Side-chain swaps in an antibody Fv against a Bacteroides DUF4248 domain-containing protein

Target sequence: MNERKIAQEGYVINGFKPFSQLAMEYFPGNPGIDLSRKRMRERIDEDLALAAKLSALGYTSHTTYLSPKMQEIIVLYLGPPYIVVPHIYLTLFDEKKL

Starting Fv, with heavy (HC) and light (LC) chains each numbered sequentially: VH: QVQLQESGPGLVKPSETLSLTCTVSGFSISKQDLHWVRQAPGKGLEWLGVIINVDITAYNTPFTSRLTISVDTSKNQFSLKLSSVTAADTAVYYCARSHMNAFDHWGQGTLVTVSS VL: EIVLTQSPDFQSVTPKEKVTITCRASQSRIMNLHWYQQKPDQSPKLLIKHTSTLHSGIPSRFSGSGSGTDFTLTINSLEAEDAATYYCQQESKSDFTFGQGTKLEIK

Modelled complex:
Amino acid sequence: MNERKIAQEGYVINGFKPFSQLAMEYFPGNPGIDLSRKRMRERIDEDLALAAKLSALGYTSHTTYLSPKMQEIIVLYLGPPYIVVPHIYLTLFDEKKL
Amino acid sequence: QVQLQESGPGLVKPSETLSLTCTVSGFSISKQDLHWVRQAPGKGLEWLGVIINVDITAYNTPFTSRLTISVDTSKNQFSLKLSSVTAADTAVYYCARSHMNAFDHWGQGTLVTVSS
Amino acid sequence: EIVLTQSPDFQSVTPKEKVTITCRASQSRIMNLHWYQQKPDQSPKLLIKHTSTLHSGIPSRFSGSGSGTDFTLTINSLEAEDAATYYCQQESKSDFTFGQGTKLEIK
Repeated sequence: MNERKIAQEGYVINGFKPFSQLAMEYFPGNPGIDLSRKRMRERIDEDLALAAKLSALGYTSHTTYLSPKMQEIIVLYLGPPYIVVPHIYLTLFDEKKL
Repeated sequence: QVQLQESGPGLVKPSETLSLTCTVSGFSISKQDLHWVRQAPGKGLEWLGVIINVDITAYNTPFTSRLTISVDTSKNQFSLKLSSVTAADTAVYYCARSHMNAFDHWGQGTLVTVSS
Repeated sequence: EIVLTQSPDFQSVTPKEKVTITCRASQSRIMNLHWYQQKPDQSPKLLIKHTSTLHSGIPSRFSGSGSGTDFTLTINSLEAEDAATYYCQQESKSDFTFGQGTKLEIK
């Protein structure tokens, strides 16, 4: 209950976003940005419906910037990469892994 | 108003091919995610496969050698062929449409019995 | 492959009570989960899409939540017409998977 109440804050899409930034949001990893990009492209390719929708918007394996509409489609199919919470709660939830 | 309706023979002999057609109204099938799902009597739902935008298909792994999903855009229909059937293929067969991977429209279902 | 395991398999419930059905995924992935209601001799009906979004025309007593591997469907004040079998469903790797179902009966 309480985790869902905090999660009611929305994920914000504002203008074009680098693919690498979105990839790091979905796959935040220590190995670095290249692995996150690879994992994100693989995740998109695994969802045939998502891949088809993005392709219709001009997405390819070489796309480096995502339009707001591409970002919207990704979030609707995969869910948001994180829940926007008040900054005060972030320190309280670090060890529980949201 | 979106509607899907299954049609085809209710009885199929073992080793033959089960063939069903789903007639779609209320939208054109050319830009849709269209599925077949079945349910054996007293059992749960089992996804069989999808055709996306009339050309991209994916089949549930146990069915890849026996299952074909095809489309006739001029009739606004898509079809299921399942070859070499056995009694284990007896089920209610549903066609369905998905939107963002949720099945938001279902046909009424048609029972297919595999029996000699 | 992701297996969805629902709990309980069967529950006899009293009208007006709160009912919670769980769906556990065998792997933690970034995914959305959907819930369906199926009454005897009827097609499944979409209740909750994308984990927590109520589908059009579905009564507000139904709600969904969850993330990671653990998802729930809640019926806040059970009505007699809610007697049915409930299924969770997800998609990953172009494979659509249903839970085994949860049957609710009144009484």

Every structure and outcome here is a model's prediction, and none has been measured.

1. Is the LC Arg29Trp variant expected to bind less well than the starting design? No, comparable binding is predicted. In CDR-L1, arginine forms a salt bridge with the target's Glu46 but sits near its positive Arg43. Tryptophan rests against both and target Phe27, and hydrogen-bonds to Glu46, while LC Ile30 leaves target Leu78. Gains and losses seem to cancel, and the start remains the running best.

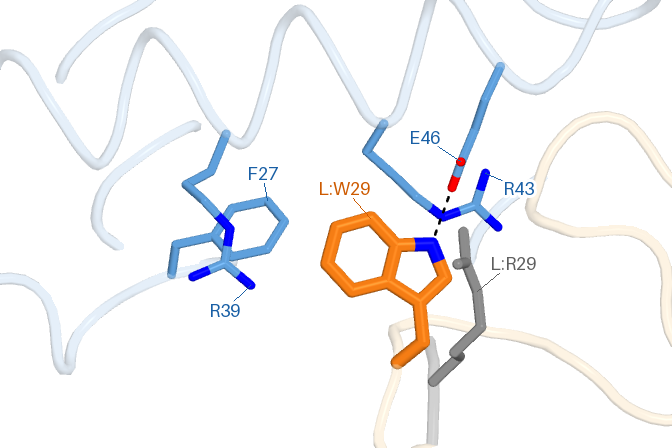
LC Arg29Trp, with the old side chain gray, the new one orange, and target Phe27, Arg39, Arg43 and Glu46 blue. Only one of the repeated predictions is pictured each time, with dashes for its possible hydrogen bonds; the text goes by what most predictions agree on, which may be fewer bonds.

2. How is predicted binding affected by HC Asp33Phe? Very negatively. This CDR-H1 aspartate only grazes target Ala49, and the variant cannot be placed reliably on the target. So light a contact does not explain the loss, though the ring may be too bulky.

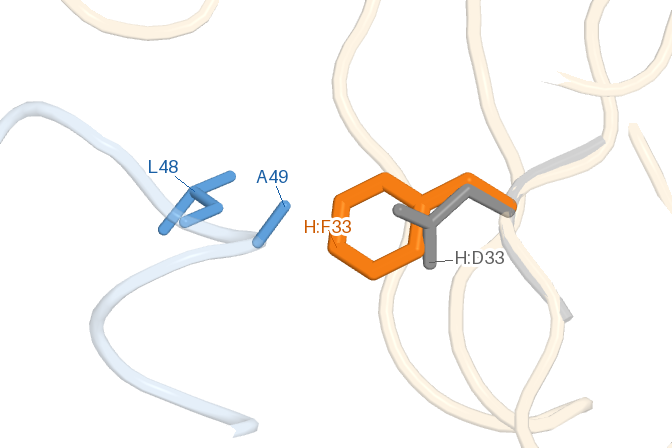
HC Asp33Phe laid onto the earlier pose, with target Leu48 and Ala49.

3. Does HC Asn101Tyr improve modelled binding, or is it a liability? It is a predicted liability. The CDR-H3 asparagine hydrogen-bonds to target Asp47 and lies against target Tyr77. Tyrosine yields no dependable pose, perhaps because its ring cannot fit where the small amide does.

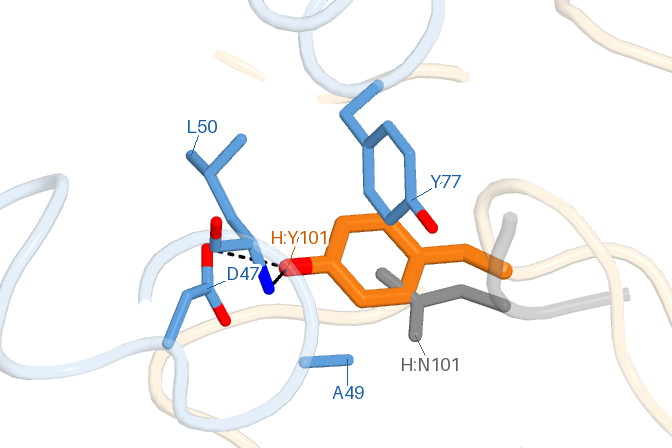
HC Asn101Tyr with target Asp47, Ala49, Leu50 and Tyr77.

4. Could HC Asn101Glu cost the binder some of its predicted grip? Yes, the modelled grip loosens sharply. The variant's placement is uncertain, but it replaces a hydrogen-bond donor with a negative charge beside target Asp47, so repulsion is plausible.

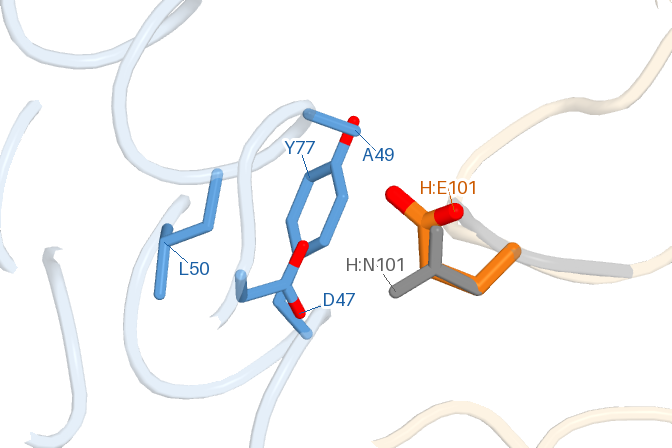
HC Asn101Glu laid onto the earlier pose, with target Asp47, Ala49, Leu50 and Tyr77.

5. If a variant with HC Asn101Gln and LC Phe96Trp were made, would it be expected to lose grip? No, its predicted grip tightens greatly, and it becomes the running best. Glutamine stays against target Tyr77 and hydrogen-bonds to its backbone instead of to target Asp47. In CDR-L3, tryptophan brushes target Ala49, where phenylalanine has no steady contact. The pose shifts: HC Met100 reaches target Lys53, and LC Asn32 and LC Ser92 gain hydrogen bonds to the target's Leu76 backbone and Arg43, respectively. Target Glu46 loses its salt bridge to LC Arg29 and its backbone pairing with LC Ser94, and LC Ile30 leaves target Phe27. Neither swap can be credited alone.

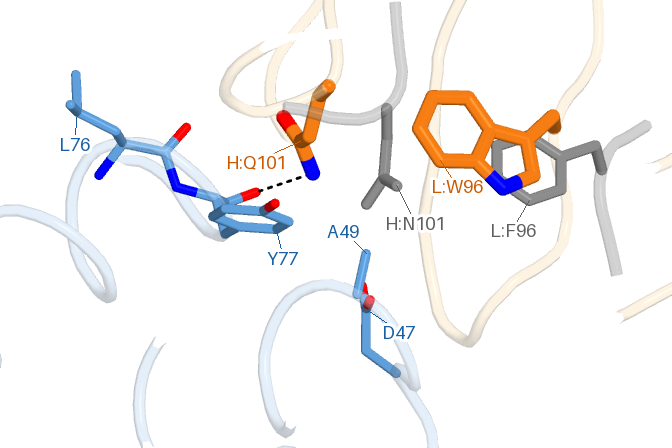
HC Asn101Gln and LC Phe96Trp with target Asp47, Ala49, Leu76 and Tyr77.

6. Is the HC Met100Phe variant expected to bind less well than the running best? Yes, weaker binding is predicted. The CDR-H3 methionine nestles against target Lys53, Ile73 and Tyr77. Phenylalanine keeps these and adds Leu76, but target Arg43 loses its contacts with LC Ser92 and LC Lys93. The rigid ring may fit locally at the light chain's expense.

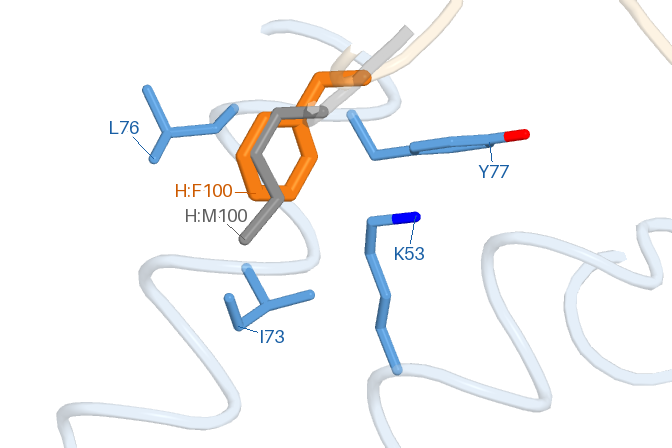
HC Met100Phe with target Lys53, Ile73, Leu76 and Tyr77.

7. How is predicted binding affected by LC Asn32Met? Positively, and the swap is carried forward. This CDR-L1 position trades a hydrogen bond to the target's Leu76 backbone for packing against target Gly79, while LC Ser92 loses its bond to target Arg43. Glycine leaves the backbone exposed, and covering it with a flexible nonpolar chain may outweigh the lost bonds.

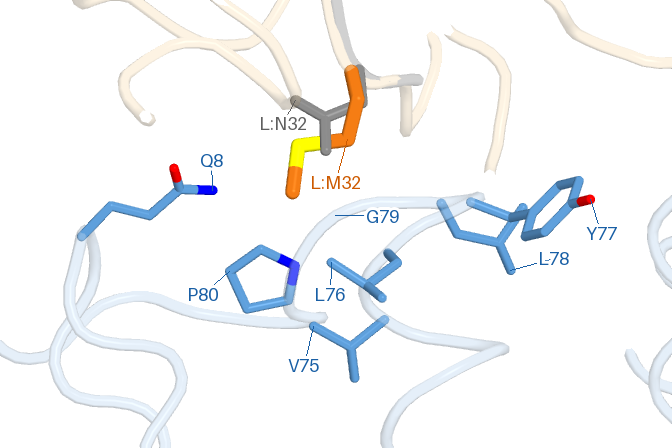
LC Asn32Met with target Gln8 and Val75 through Pro80.

8. Do HC Asp33Thr and HC Thr57Gln together improve modelled binding, or are they a liability? They are predicted to be a severe liability. The aspartate skims target Ala49 and Tyr77, and the CDR-H2 threonine skims target Leu48. With no trustworthy pose for the variant, the contacts neither explain the loss nor show which swap causes it.

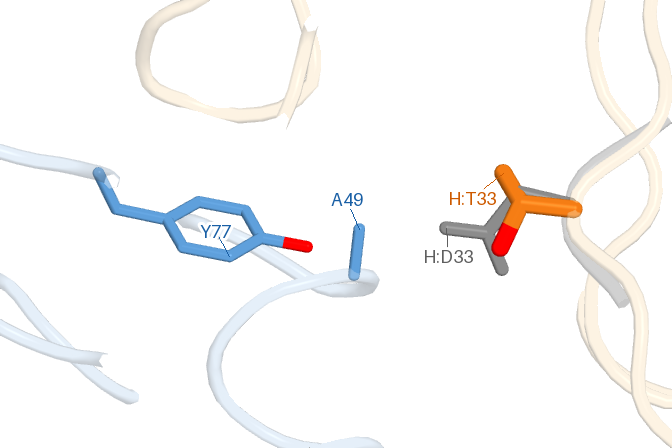
HC Asp33Thr laid onto the earlier pose, with target Ala49 and Tyr77.

9. Could LC His50Leu cost the binder some of its predicted grip? Yes, the computed grip loosens greatly. Either residue in this CDR-L2 position touches target Leu76. However, LC Met31 loses its backbone hydrogen bond with target Leu78, and LC Lys93 loses both its packing against target Arg43 and its salt bridge to target Glu46. New contacts from LC Ile30 to target Phe27 and LC Met32 to target Leu78 apparently cannot compensate.

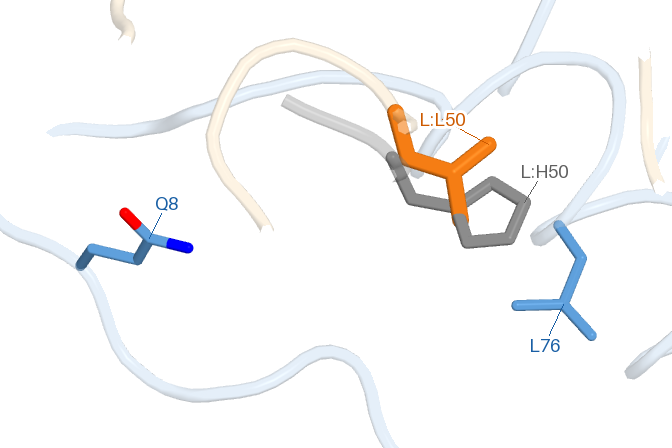
LC His50Leu with target Gln8 and Leu76.

10. If a variant with LC Glu91Asn and LC Ser92Leu were made, would it be expected to lose grip? Yes, its predicted grip is far looser. In CDR-L3, the glutamate lies near the target's similarly charged Asp47, and the serine just reaches target Arg43 and Asp47. Removing that charge looks helpful, yet no reliable pose emerges. Leucine may crowd the site, or glutamate may have a role the contacts miss.

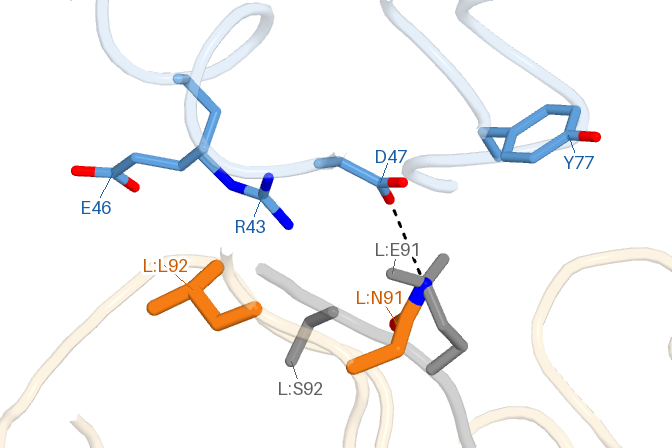
LC Glu91Asn and LC Ser92Leu with target Arg43, Glu46, Asp47 and Tyr77.

11. Is the HC Asn53Arg variant expected to bind less well than the running best? Yes, much weaker binding is predicted. The CDR-H2 asparagine hardly meets target Ala52, whereas arginine brings positive charge near target Lys53. Repulsion probably drives the accompanying shift in pose, which breaks the hydrogen bonds from LC Met31 to target Leu78 and LC Ser94 to target Glu46, and separates LC Lys93 from target Arg43.

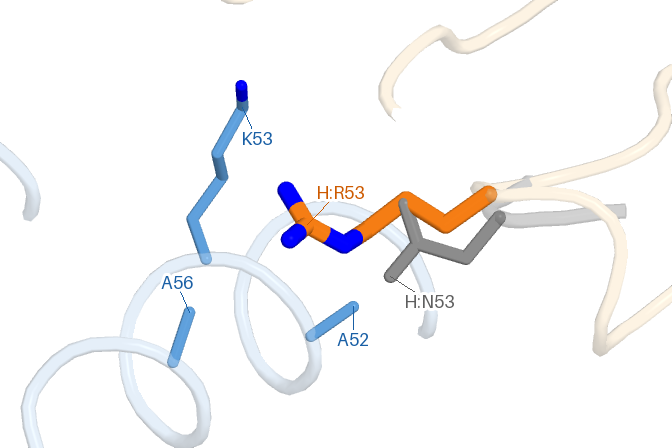
HC Asn53Arg with target Ala52, Lys53 and Ala56.

12. How is predicted binding affected by HC Met100Glu with LC Met32Leu? Very negatively, and the bound arrangement is uncertain. HC Met100 covers target Lys53, Ile73, Leu76 and Tyr77, a mostly hydrophobic patch that probably suits a carboxylate poorly. Branched leucine could also fit less well than methionine over target Gly79, and the two effects cannot be separated.

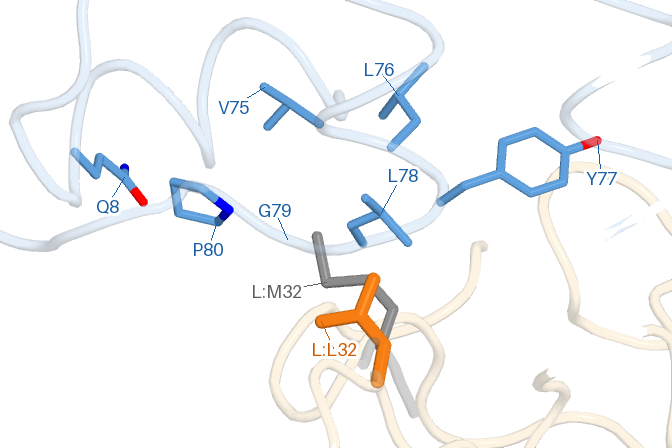
LC Met32Leu with target Gln8 and Val75 through Pro80.

13. Does HC Ile52Leu improve modelled binding, or is it a liability? It is a predicted liability. Both isomers sit against target Leu48 and Ala49, but the CDR-H2 neighbor HC Ile56 loses Leu48. LC Met31 also loses its bond to target Leu78, and LC Lys93 leaves target Arg43, although LC Ile30 gains target Phe27 and LC Met32 gains Leu78. Moving the side chain's branch point may subtly alter how the Fv sits.

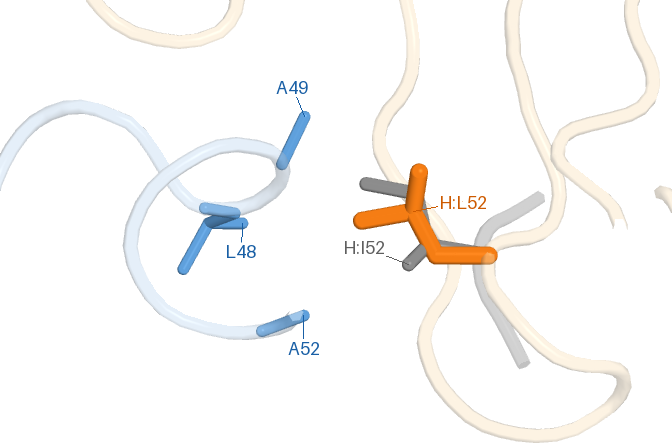
HC Ile52Leu with target Leu48, Ala49 and Ala52.

14. Could LC Ile30His cost the binder some of its predicted grip? No, the modelled grip tightens, giving a new running best. In CDR-L1, histidine keeps isoleucine's contacts with target Tyr26 and Leu78, adds Pro81 and hydrogen-bonds to the Tyr26 backbone, while its own backbone bonds to target Arg43. LC Lys93 gains a backbone hydrogen bond to target Asp47, and LC Trp96 loses its packing against target Ala49. A ring that both packs and hydrogen-bonds seems to suit this spot.

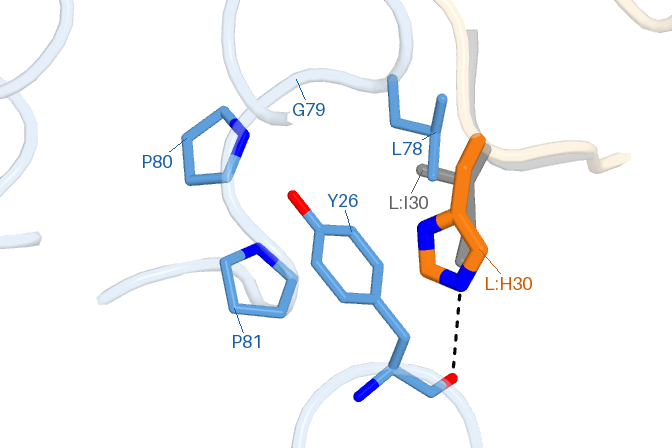
LC Ile30His with target Tyr26, Leu78, Gly79, Pro80 and Pro81.

15. If a variant with HC Ile52Trp and LC Lys93Thr were made, would it be expected to lose grip? Yes, its predicted grip loosens greatly. Tryptophan still meets target Leu48 and Ala49. Threonine touches target Glu46 but lacks lysine's salt bridge to it and its contacts with target Arg43 and Asp47. Among other rearrangements, LC Arg29 regains its bridge to Glu46, and LC Ser94 replaces HC Ile56 against Leu48. Added bulk, lost charge or both could be responsible.

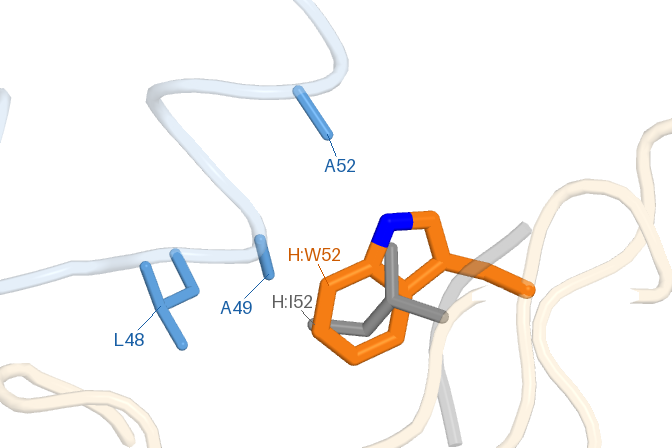
HC Ile52Trp with target Leu48, Ala49 and Ala52.

16. Is the LC Glu91Arg variant expected to bind less well than the running best? Yes, far weaker binding is predicted. Arginine could in principle pair with target Asp47, where glutamate faces a like charge, but the variant finds no convincing pose. That charge pairing does not explain the result; the longer side chain may simply not fit.

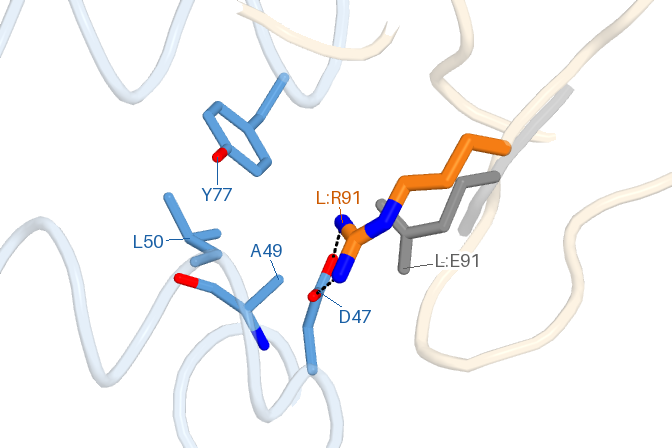
LC Glu91Arg with target Asp47, Ala49, Leu50 and Tyr77.

17. How is predicted binding affected by HC Lys31Trp? It isn't, really, and the running best stands. Neither residue at this CDR-H1 position touches the target consistently. LC His30 loses target Pro81 and the framework's LC Ser67 loses target Ile83, suggesting that those contacts matter little.

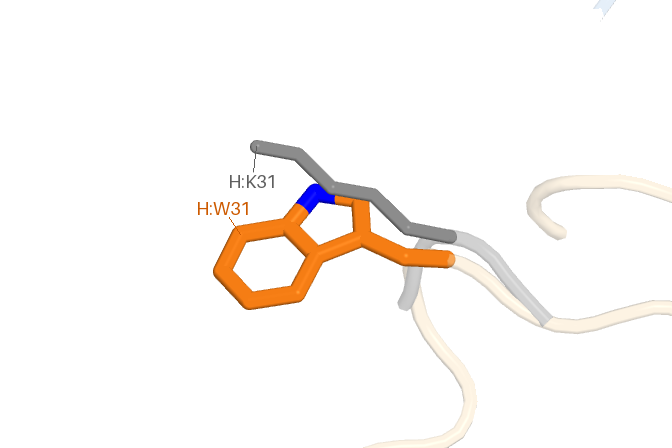
HC Lys31Trp, with no target residue near enough to draw.

The best design overall carries HC Asn101Gln, LC Ile30His, LC Asn32Met and LC Phe96Trp, and is predicted, with a confidently modelled interface, to bind far better than the start: VH: QVQLQESGPGLVKPSETLSLTCTVSGFSISKQDLHWVRQAPGKGLEWLGVIINVDITAYNTPFTSRLTISVDTSKNQFSLKLSSVTAADTAVYYCARSHMQAFDHWGQGTLVTVSS VL: EIVLTQSPDFQSVTPKEKVTITCRASQSRHMMLHWYQQKPDQSPKLLIKHTSTLHSGIPSRFSGSGSGTDFTLTINSLEAEDAATYYCQQESKSDWTFGQGTKLEIK

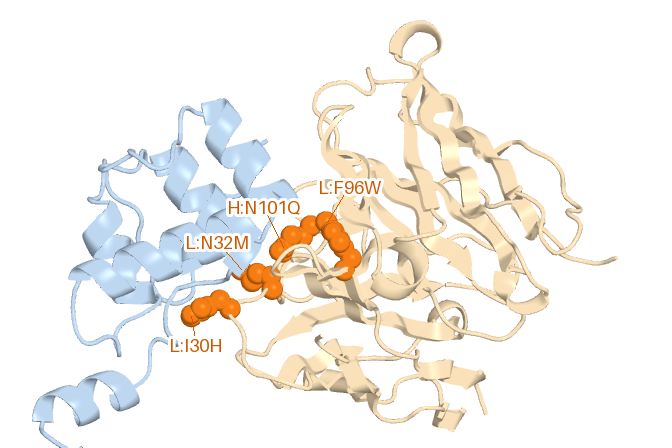
The final complex, with the target pale blue, the binder pale orange and the changed side chains as orange spheres.

What does this target want from a binder? Along its stretch from Ile73 to Gly79, the predictions favor flexible methionines at HC 100 and LC 32, histidine at LC 50, and hydrogen bonds to the target backbone from LC Met31 and HC Gln101, the latter tested only alongside LC Trp96. They also favor a polar ring at LC 30 against target Tyr26, isoleucines at HC 52 and HC 56 over target Leu48, and LC Lys93 and LC Ser94 holding target Glu46 by charge and hydrogen bonding.

The predictions disfavor aromatic replacements at HC 33, HC 100 and HC 101, an acid at HC 101, a positive charge at HC 53, and leucine at HC 52 or LC 50. HC Asp33 and LC Glu91 look best retained, however unpromising their contacts appear. Extra packing tends not to pay in these models when LC Lys93 comes off target Arg43 or LC Met31 loses its backbone bond to target Leu78.